Q: The target is a hemerythrin family protein from a Rhodocyclaceae bacterium: MSKVIQWSDSLDIGIPEIDSQHQGLVDTINTLWEAIIHKADAGRVTQILDELQRYVVSHFTAEEALMRVQGYPRFEEHRAEHQVFRQRIQAARQCAESGDLPQLELLRYLTDWLVRHIQGGDRDYADYFESRRRPRSMVSRFVSALTGSRA

The starting minibinder is: SALEIIDRYIDAATDPRVRGILQEAKVMAREVEEEDPEAAEAVRRALRGPDGIEAIFRFAYPFLDPEERRELAEKYPEFRRIAERNARRLAQ

Structure prediction before any mutation:
């Protein structure tokens, strides 16, 4: 089974739930690679891009929610990087529907972007969270919201 | 465990934004388990109750953009109830 991205500990940022989502993104890109090298039709490629698009929305929503909860000061800059990637996937999906997708160029973009983003922006917010104690009031708010604010 | 319950909510969710909200809640639940085992047990019990997923949405709601709030409230009764409750509180 060939892979365009090999998972390694260098991609680990230290937040287990996010690390698992990053592994899922890597797996989806490797699935796209497999489809391309086996000459899958445009319908199959579009289906994989739809899956990638949904996974990316889920993953970025989780990261952005975490950054907002934690008060990450570079949240808007990080969100802008997410928006660029989402726009590129949306454009790729449209090209796949029309049969004009430059498949290997897309794979190189997705691979390079994801690895750089994880090792750059994602590492940065993970380091920010680790270097500064999370306000205890936010853990307390989570507990209160879930236990029904007994008041 | 609370994490297993949240995983079941994640597995059942079809909207990727809702899945992301639930993933963030899983991070918070892990932190509770690490810092306060008594609170973790209370959270686990609350999540097993009939309104457990709505409680997660209630926590996330203030951190969503207004457009996200509006779109989710149109699609999900849990978000609609939260939006209506917050609107009544602001009117007073």
């Amino acid at each position: 089974m060939s892979k365009v991205i090999q998972w390694s500990d260098s991609l680990d940022i230290g937040i287990p739930e996010i690390d698992s989502q990053h592994q899922g993104l890597v797996d989806t890109i490797n699935t796209l690679w497999e489809a391309i090298i086996h000459k899958a039709d445009a319908g199959r490629v579009t289906q994989i891009l739809d899956e990638l698009q949904r996974y990316v929305v889920s993953h970025f929503t989780a990261e952005e929610a975490l950054m907002r909860v934690q008060g990450y000061p570079r949240f808007e800059e990080h969100r802008a990087e997410h928006q660029v990637f989402r726009q590129r996937i949306q454009a790729a999906r449209q090209c796949a529907e029309s049969g004009d997708l430059p498949q290997l160029e897309l794979l190189r973009y997705l691979t390079d972007w994801l690895v750089r983003h994880i090792q750059g922006g994602d590492r940065d917010y993970a380091d920010y969270f680790e270097s500064r104690r999370r306000p205890r009031s936010m853990v307390s708010r989570f507990v209160s919201a879930l236990t029904g604010s007994r008041a | 465990s609370a994490l297993e319950i949240i995983d079941r909510y994640i597995d059942a969710a079809t909207d990727p934004r809702v899945r992301g909200i639930l993933q963030e809640a899983k991070v918070m639940a892990r932190e509770v388990e690490e810092e306060d085992p008594e609170a973790a047990e209370a959270v686990r019990r609350a999540l097993r109750g009939p309104d457990g997923i709505e409680a997660i949405f209630r926590f996330a709601y203030p951190f969503l953009d207004p457009e996200e709030r509006r779109e989710l409230a149109e699609k999900y009764p849990e978000f609609r109830r939260i939006a209506e409750r917050n609107a009544r509180r602001l009117a007073q």

How does it sit?

A: Binder helix 2 runs across the target, meeting target Glu17, Ala65, Leu66 and Phe142. Binder helices 3 and 4 cover a hydrophobic stretch from target Met138 to Leu146, while binder Asp65 and Glu68 form salt bridges with target Arg68. All structures and binding effects described here come from computation, not experiment.

Q: What does the binder substitution R30E do?

A: Computed binding goes down sharply. Arg30, in helix 2, lies against target Pro16 and forms a salt bridge with target Glu17. The mutant cannot be placed reliably, probably because an attraction becomes a repulsion between two acids.

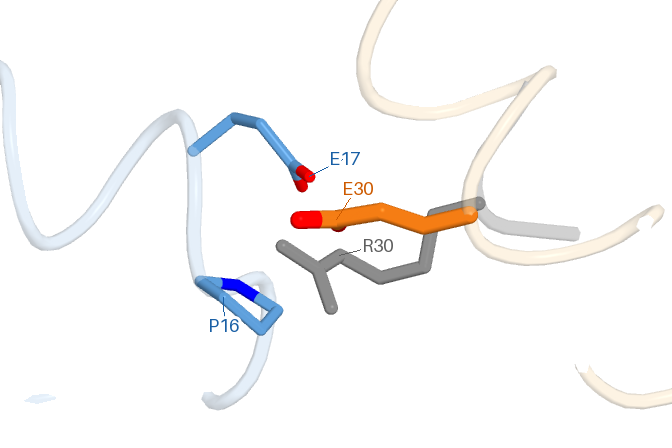
R30E overlaid on the earlier pose, with the old side chain gray, the new one orange, and target Pro16 and Glu17 blue. The close-ups each come from a single predicted structure, whose polar contacts are dashed; the text follows the consensus of the predictions, so the two can differ.

Q: And V27R, one turn back?

A: Predicted affinity is lower. Val27 touches target Ile15 and Glu17, and with arginine the pose is uncertain. Despite the nearby acid, this spot seems to prefer a nonpolar side chain.

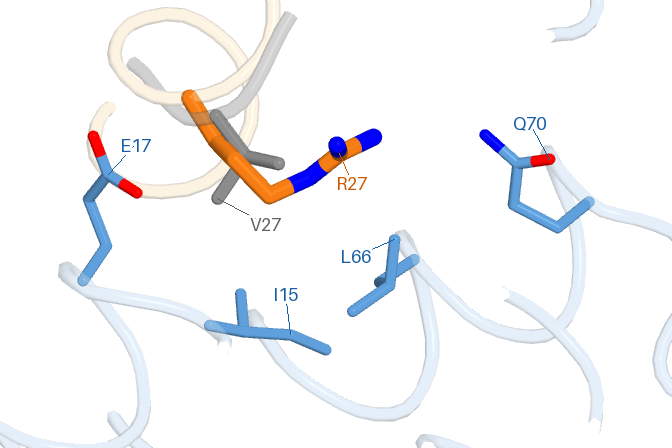
V27R with target Ile15, Glu17, Leu66 and Gln70.

Q: How does E24K fare?

A: It is strongly disfavored by the calculation, with no dependable pose. Glu24, also in helix 2, rests on target Ala65 and Leu66. That nonpolar patch offers lysine no partner, and nearby target Arg68 may repel it.

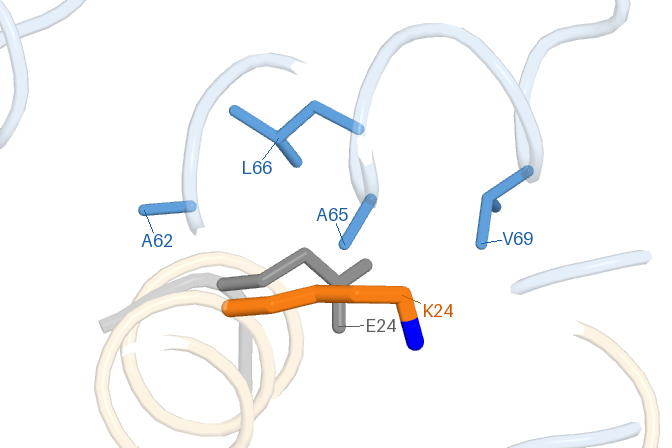
E24K with target Ala62, Ala65, Leu66 and Val69.

Q: What about I56F in helix 4?

A: It is predicted to weaken binding greatly. Ile56 only grazes target Leu146, and the mutant's placement is unresolved. The larger ring may disturb the binder's own helix packing.

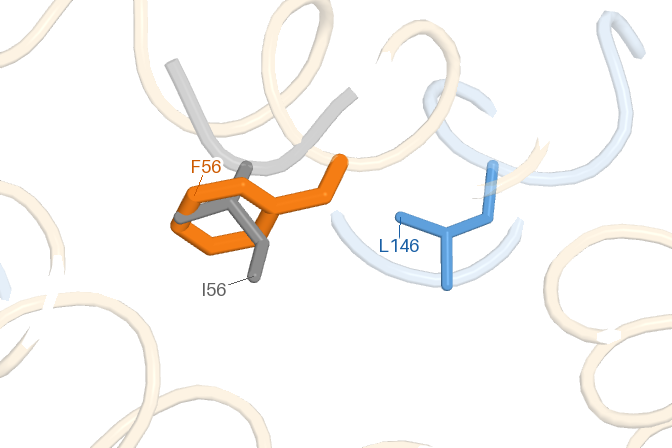
I56F beside target Leu146.

Q: What happens with K26E in helix 2?

A: Predicted affinity is much lower. Lys26 lies against target Glu17, so glutamate would plausibly bring like charges together, though there is no trustworthy pose to show it.

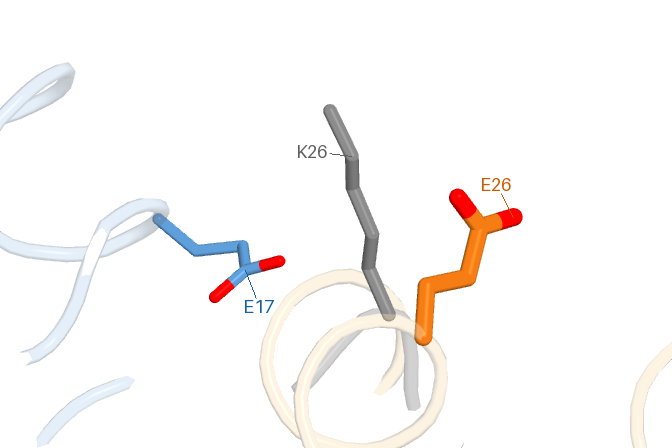
K26E overlaid on the earlier pose, beside target Glu17.

Q: And G20R, in the same helix?

A: Computed binding goes down steeply, and the mutant has no clear docking position. Gly20 makes only glancing contact with target Ser58, Thr61 and Ala62. A long, charged side chain may be hard to accommodate, but the contacts don't establish the cause.

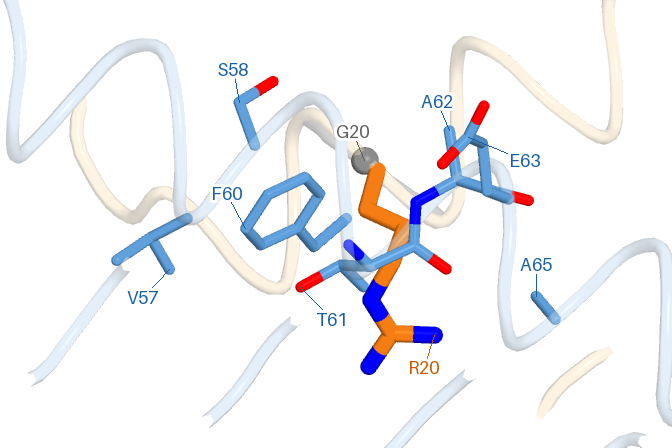
G20R overlaid on the earlier pose, near target Ser58, Thr61 and Ala62.

Q: What does R58Y do in helix 4?

A: The calculation disfavors it heavily and finds no reliable pose. Arg58 merely brushes target Ala145, so its contacts don't explain a loss this large.

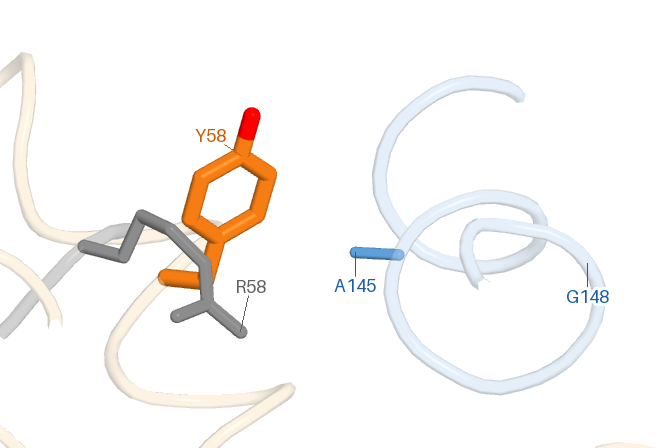
R58Y with target Ala145 and Gly148.

Q: How about I82V in helix 6?

A: Predicted affinity is essentially unchanged. Neither side chain keeps any contact with the target, which probably explains why losing a carbon matters little. Ile82 stays.

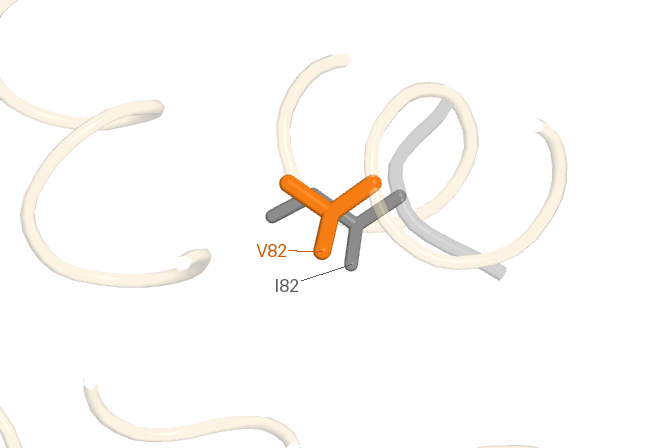
I82V, with no target residue close enough to draw.

Q: What comes of E24R?

A: It is predicted to weaken binding severely. As with lysine, no convincing arrangement replaces the contact of Glu24 with target Ala65 and Leu66. Together, the two mutants suggest that positive charge is unwelcome here.

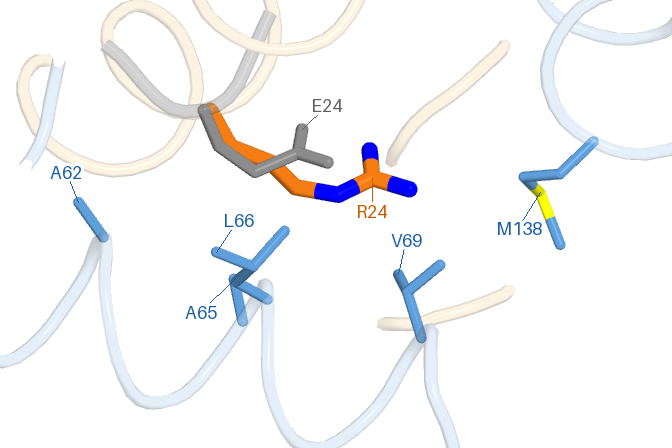
E24R with target Ala62, Ala65, Leu66, Val69 and Met138.

Q: And F63L, in the loop after helix 4?

A: Computed binding goes far down. Phe63 nestles against target Arg68, Val69 and Met138, with a backbone hydrogen bond to that arginine. Leucine leaves the pose in doubt: though hydrophobic, it may lack the reach and flat face of the ring.

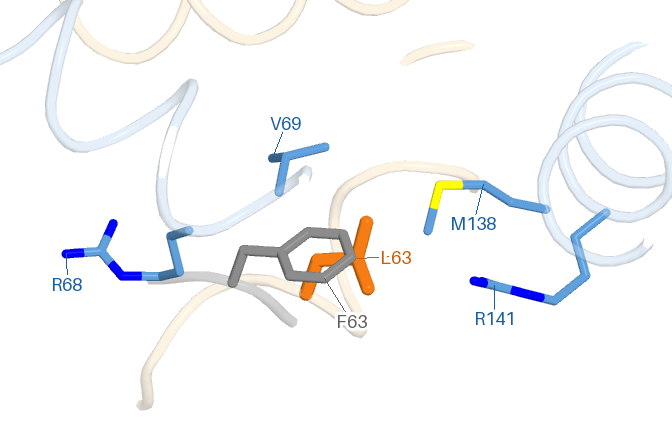
F63L with target Arg68, Val69, Met138 and Arg141.

Q: What does G20V give?

A: Computed binding stays about level. Val20 reaches target Glu17, Ala62 and Leu66, and binder Arg17 and Arg19 gain contacts, but binder Pro16, Glu24 and Lys26 lose theirs with target Val57, Ala65 and Glu17, respectively. Gains and losses seem to cancel, and Gly20 is retained.

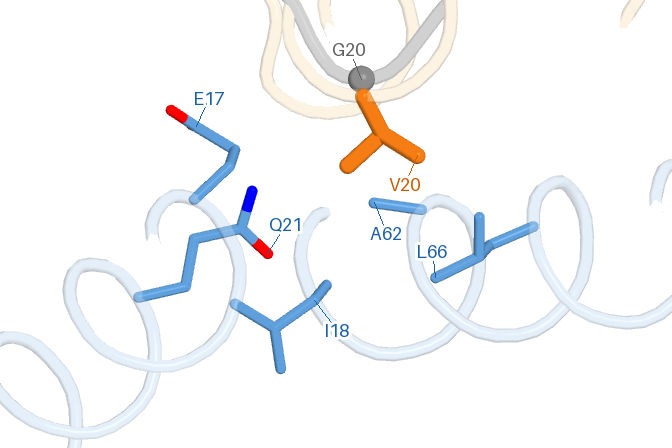
G20V with the old binder overlaid on the new pose, near target Glu17, Ala62 and Leu66.

Q: How does A46H in helix 3 turn out?

A: Predicted affinity is far lower, with no well-defined pose. Ala46 sits against target Leu146, where a bulkier, more polar ring probably fits poorly. The starting sequence remains the best design so far.

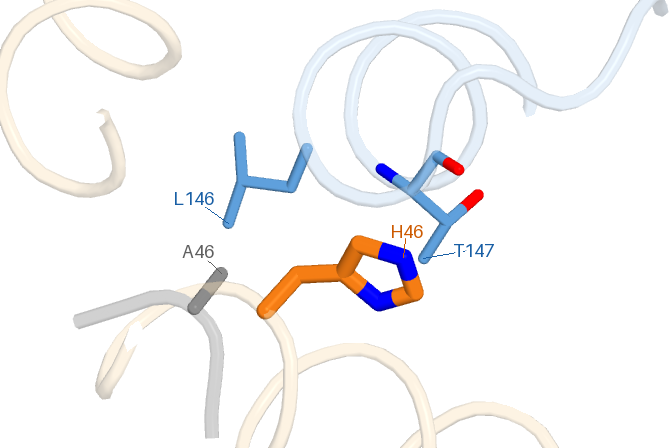
A46H with target Leu146 and Thr147.

Q: What about V27I?

A: It is favored by the calculation and becomes the best design so far. Ile27 keeps valine's contacts with target Ile15 and Glu17 and adds target Ile18 and Leu66. One extra carbon appears to fill a hydrophobic space without the charge that arginine brings.

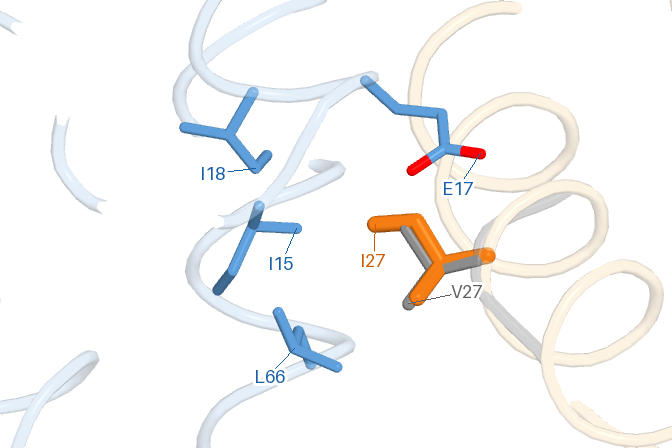
V27I with target Ile15, Glu17, Ile18 and Leu66.

Q: On that background, what does V32A do?

A: Computed binding goes up, and the substitution is carried forward. In helix 2, Val32 touches target Phe142 and Val143, whereas Ala32 meets target Val139. Hydrogen bonds also appear from the backbone of binder Thr14 to target Arg54, and from binder Arg58 to the backbone of target Leu146. The smaller side chain may let the whole binder settle differently.

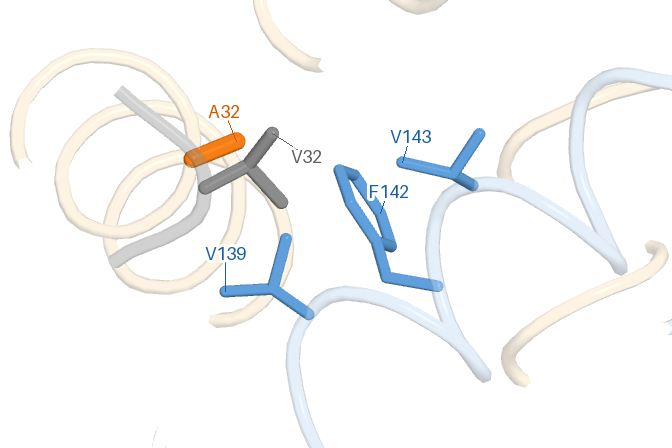
V32A with target Val139, Phe142 and Val143.

Q: And adding A39V in helix 3?

A: Predicted affinity is lower, so Ala39 stays. Alanine skims target Val139 and Val143, while valine presses on the latter. Binder Glu31 gains a salt bridge to target Arg134, but binder Ala32 loses target Val139, and binder Val43 trades target Phe142 and Leu146 for Val143. The added bulk may displace its neighbors' packing.

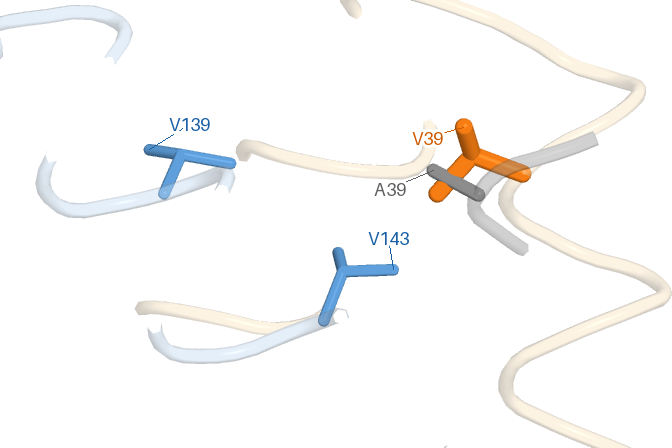
A39V with target Val139 and Val143.

Q: What happens with E24F?

A: It is predicted to strengthen binding greatly, and joins V27I and V32A in the best design so far. Phe24 retains glutamate's contacts with target Ala65 and Leu66 and extends to target Ala62 and Val69. An uncharged ring likely suits this nonpolar patch better than either charge. Other contacts shift too: the backbone of binder Pro16 now bonds to target Ser58, while binder Thr14 loses its hydrogen bond.

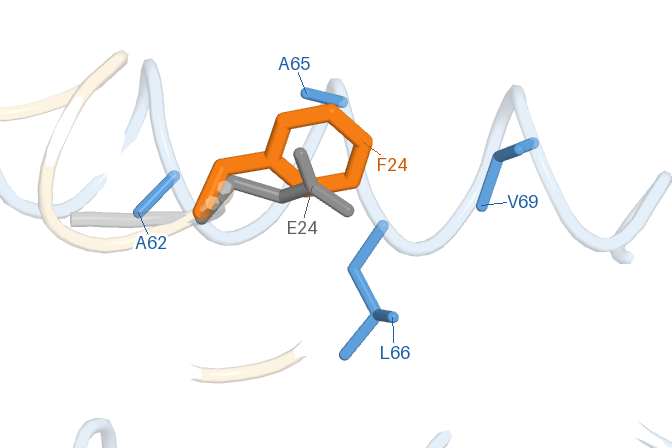
E24F with target Ala62, Ala65, Leu66 and Val69.

Q: How about A42N in helix 3?

A: The calculation shows no real preference, and Ala42 is kept. Both side chains scarcely reach target Thr147, suggesting a tolerant edge position. The backbone hydrogen bond to target Ser58 moves from binder Pro16 to Gly20.

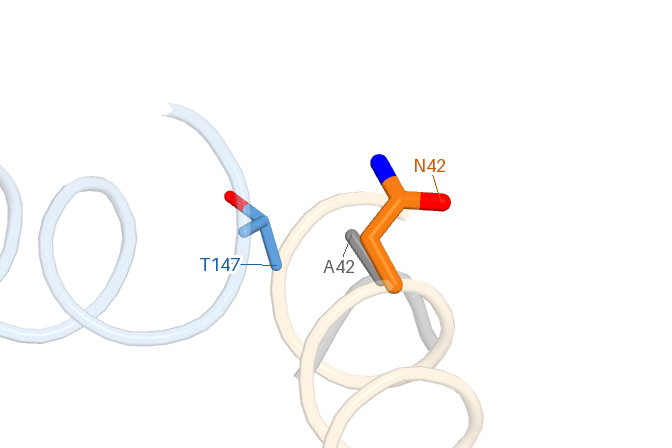
A42N beside target Thr147.

Q: What does G20S do?

A: Computed binding goes down markedly. Like glycine, serine makes only faint contact, here with target Thr61 and Ala65. Binder Gln23 gains contacts, but binder Pro16 loses its hold on target Arg54, Val57 and Ser58, suggesting that the helix shifts. Size alone is an unlikely cause, since valine is tolerated in the starting design; polarity or the changed background may matter.

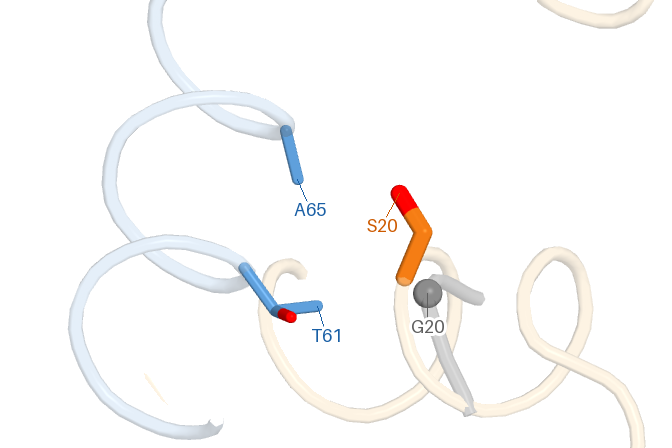
G20S with the old binder overlaid on the new pose, near target Thr61 and Ala65.

Q: Which design comes out best overall?

A: The one carrying E24F, V27I and V32A, with a confidently modelled interface and far higher predicted affinity than the start: SALEIIDRYIDAATDPRVRGILQFAKIMAREAEEEDPEAAEAVRRALRGPDGIEAIFRFAYPFLDPEERRELAEKYPEFRRIAERNARRLAQ

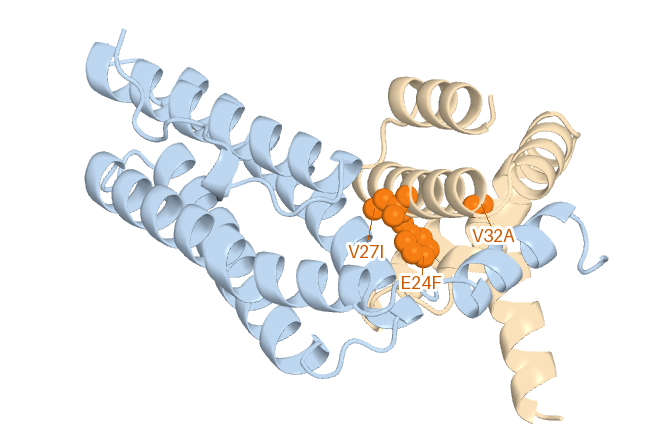
The final complex, with the target pale blue, the binder pale orange, and the E24F, V27I and V32A side chains as orange spheres.

Q: What does this target want from a binder?

A: The predictions favor hydrophobic side chains sized to their sites along binder helix 2: an aromatic ring at 24 over target Ala62, Ala65, Leu66 and Val69, isoleucine at 27 reaching target Ile18, and a small alanine at 32. They also favor keeping binder Lys26 and Arg30 beside target Glu17, and the ring of binder Phe63 against target Arg68 and Val69. Binder Val43, Leu47 and Phe59 cover the target's Phe142 to Leu146 stretch, and binder Asp65 pairs with target Arg68 and Arg79, though no mutant tests these.

On the binder, the predictions disfavor acids at 26 and 30, positive charge at 24 and 27, added bulk at 39, 46 and 56, tyrosine at 58, leucine at 63, and arginine or serine at 20.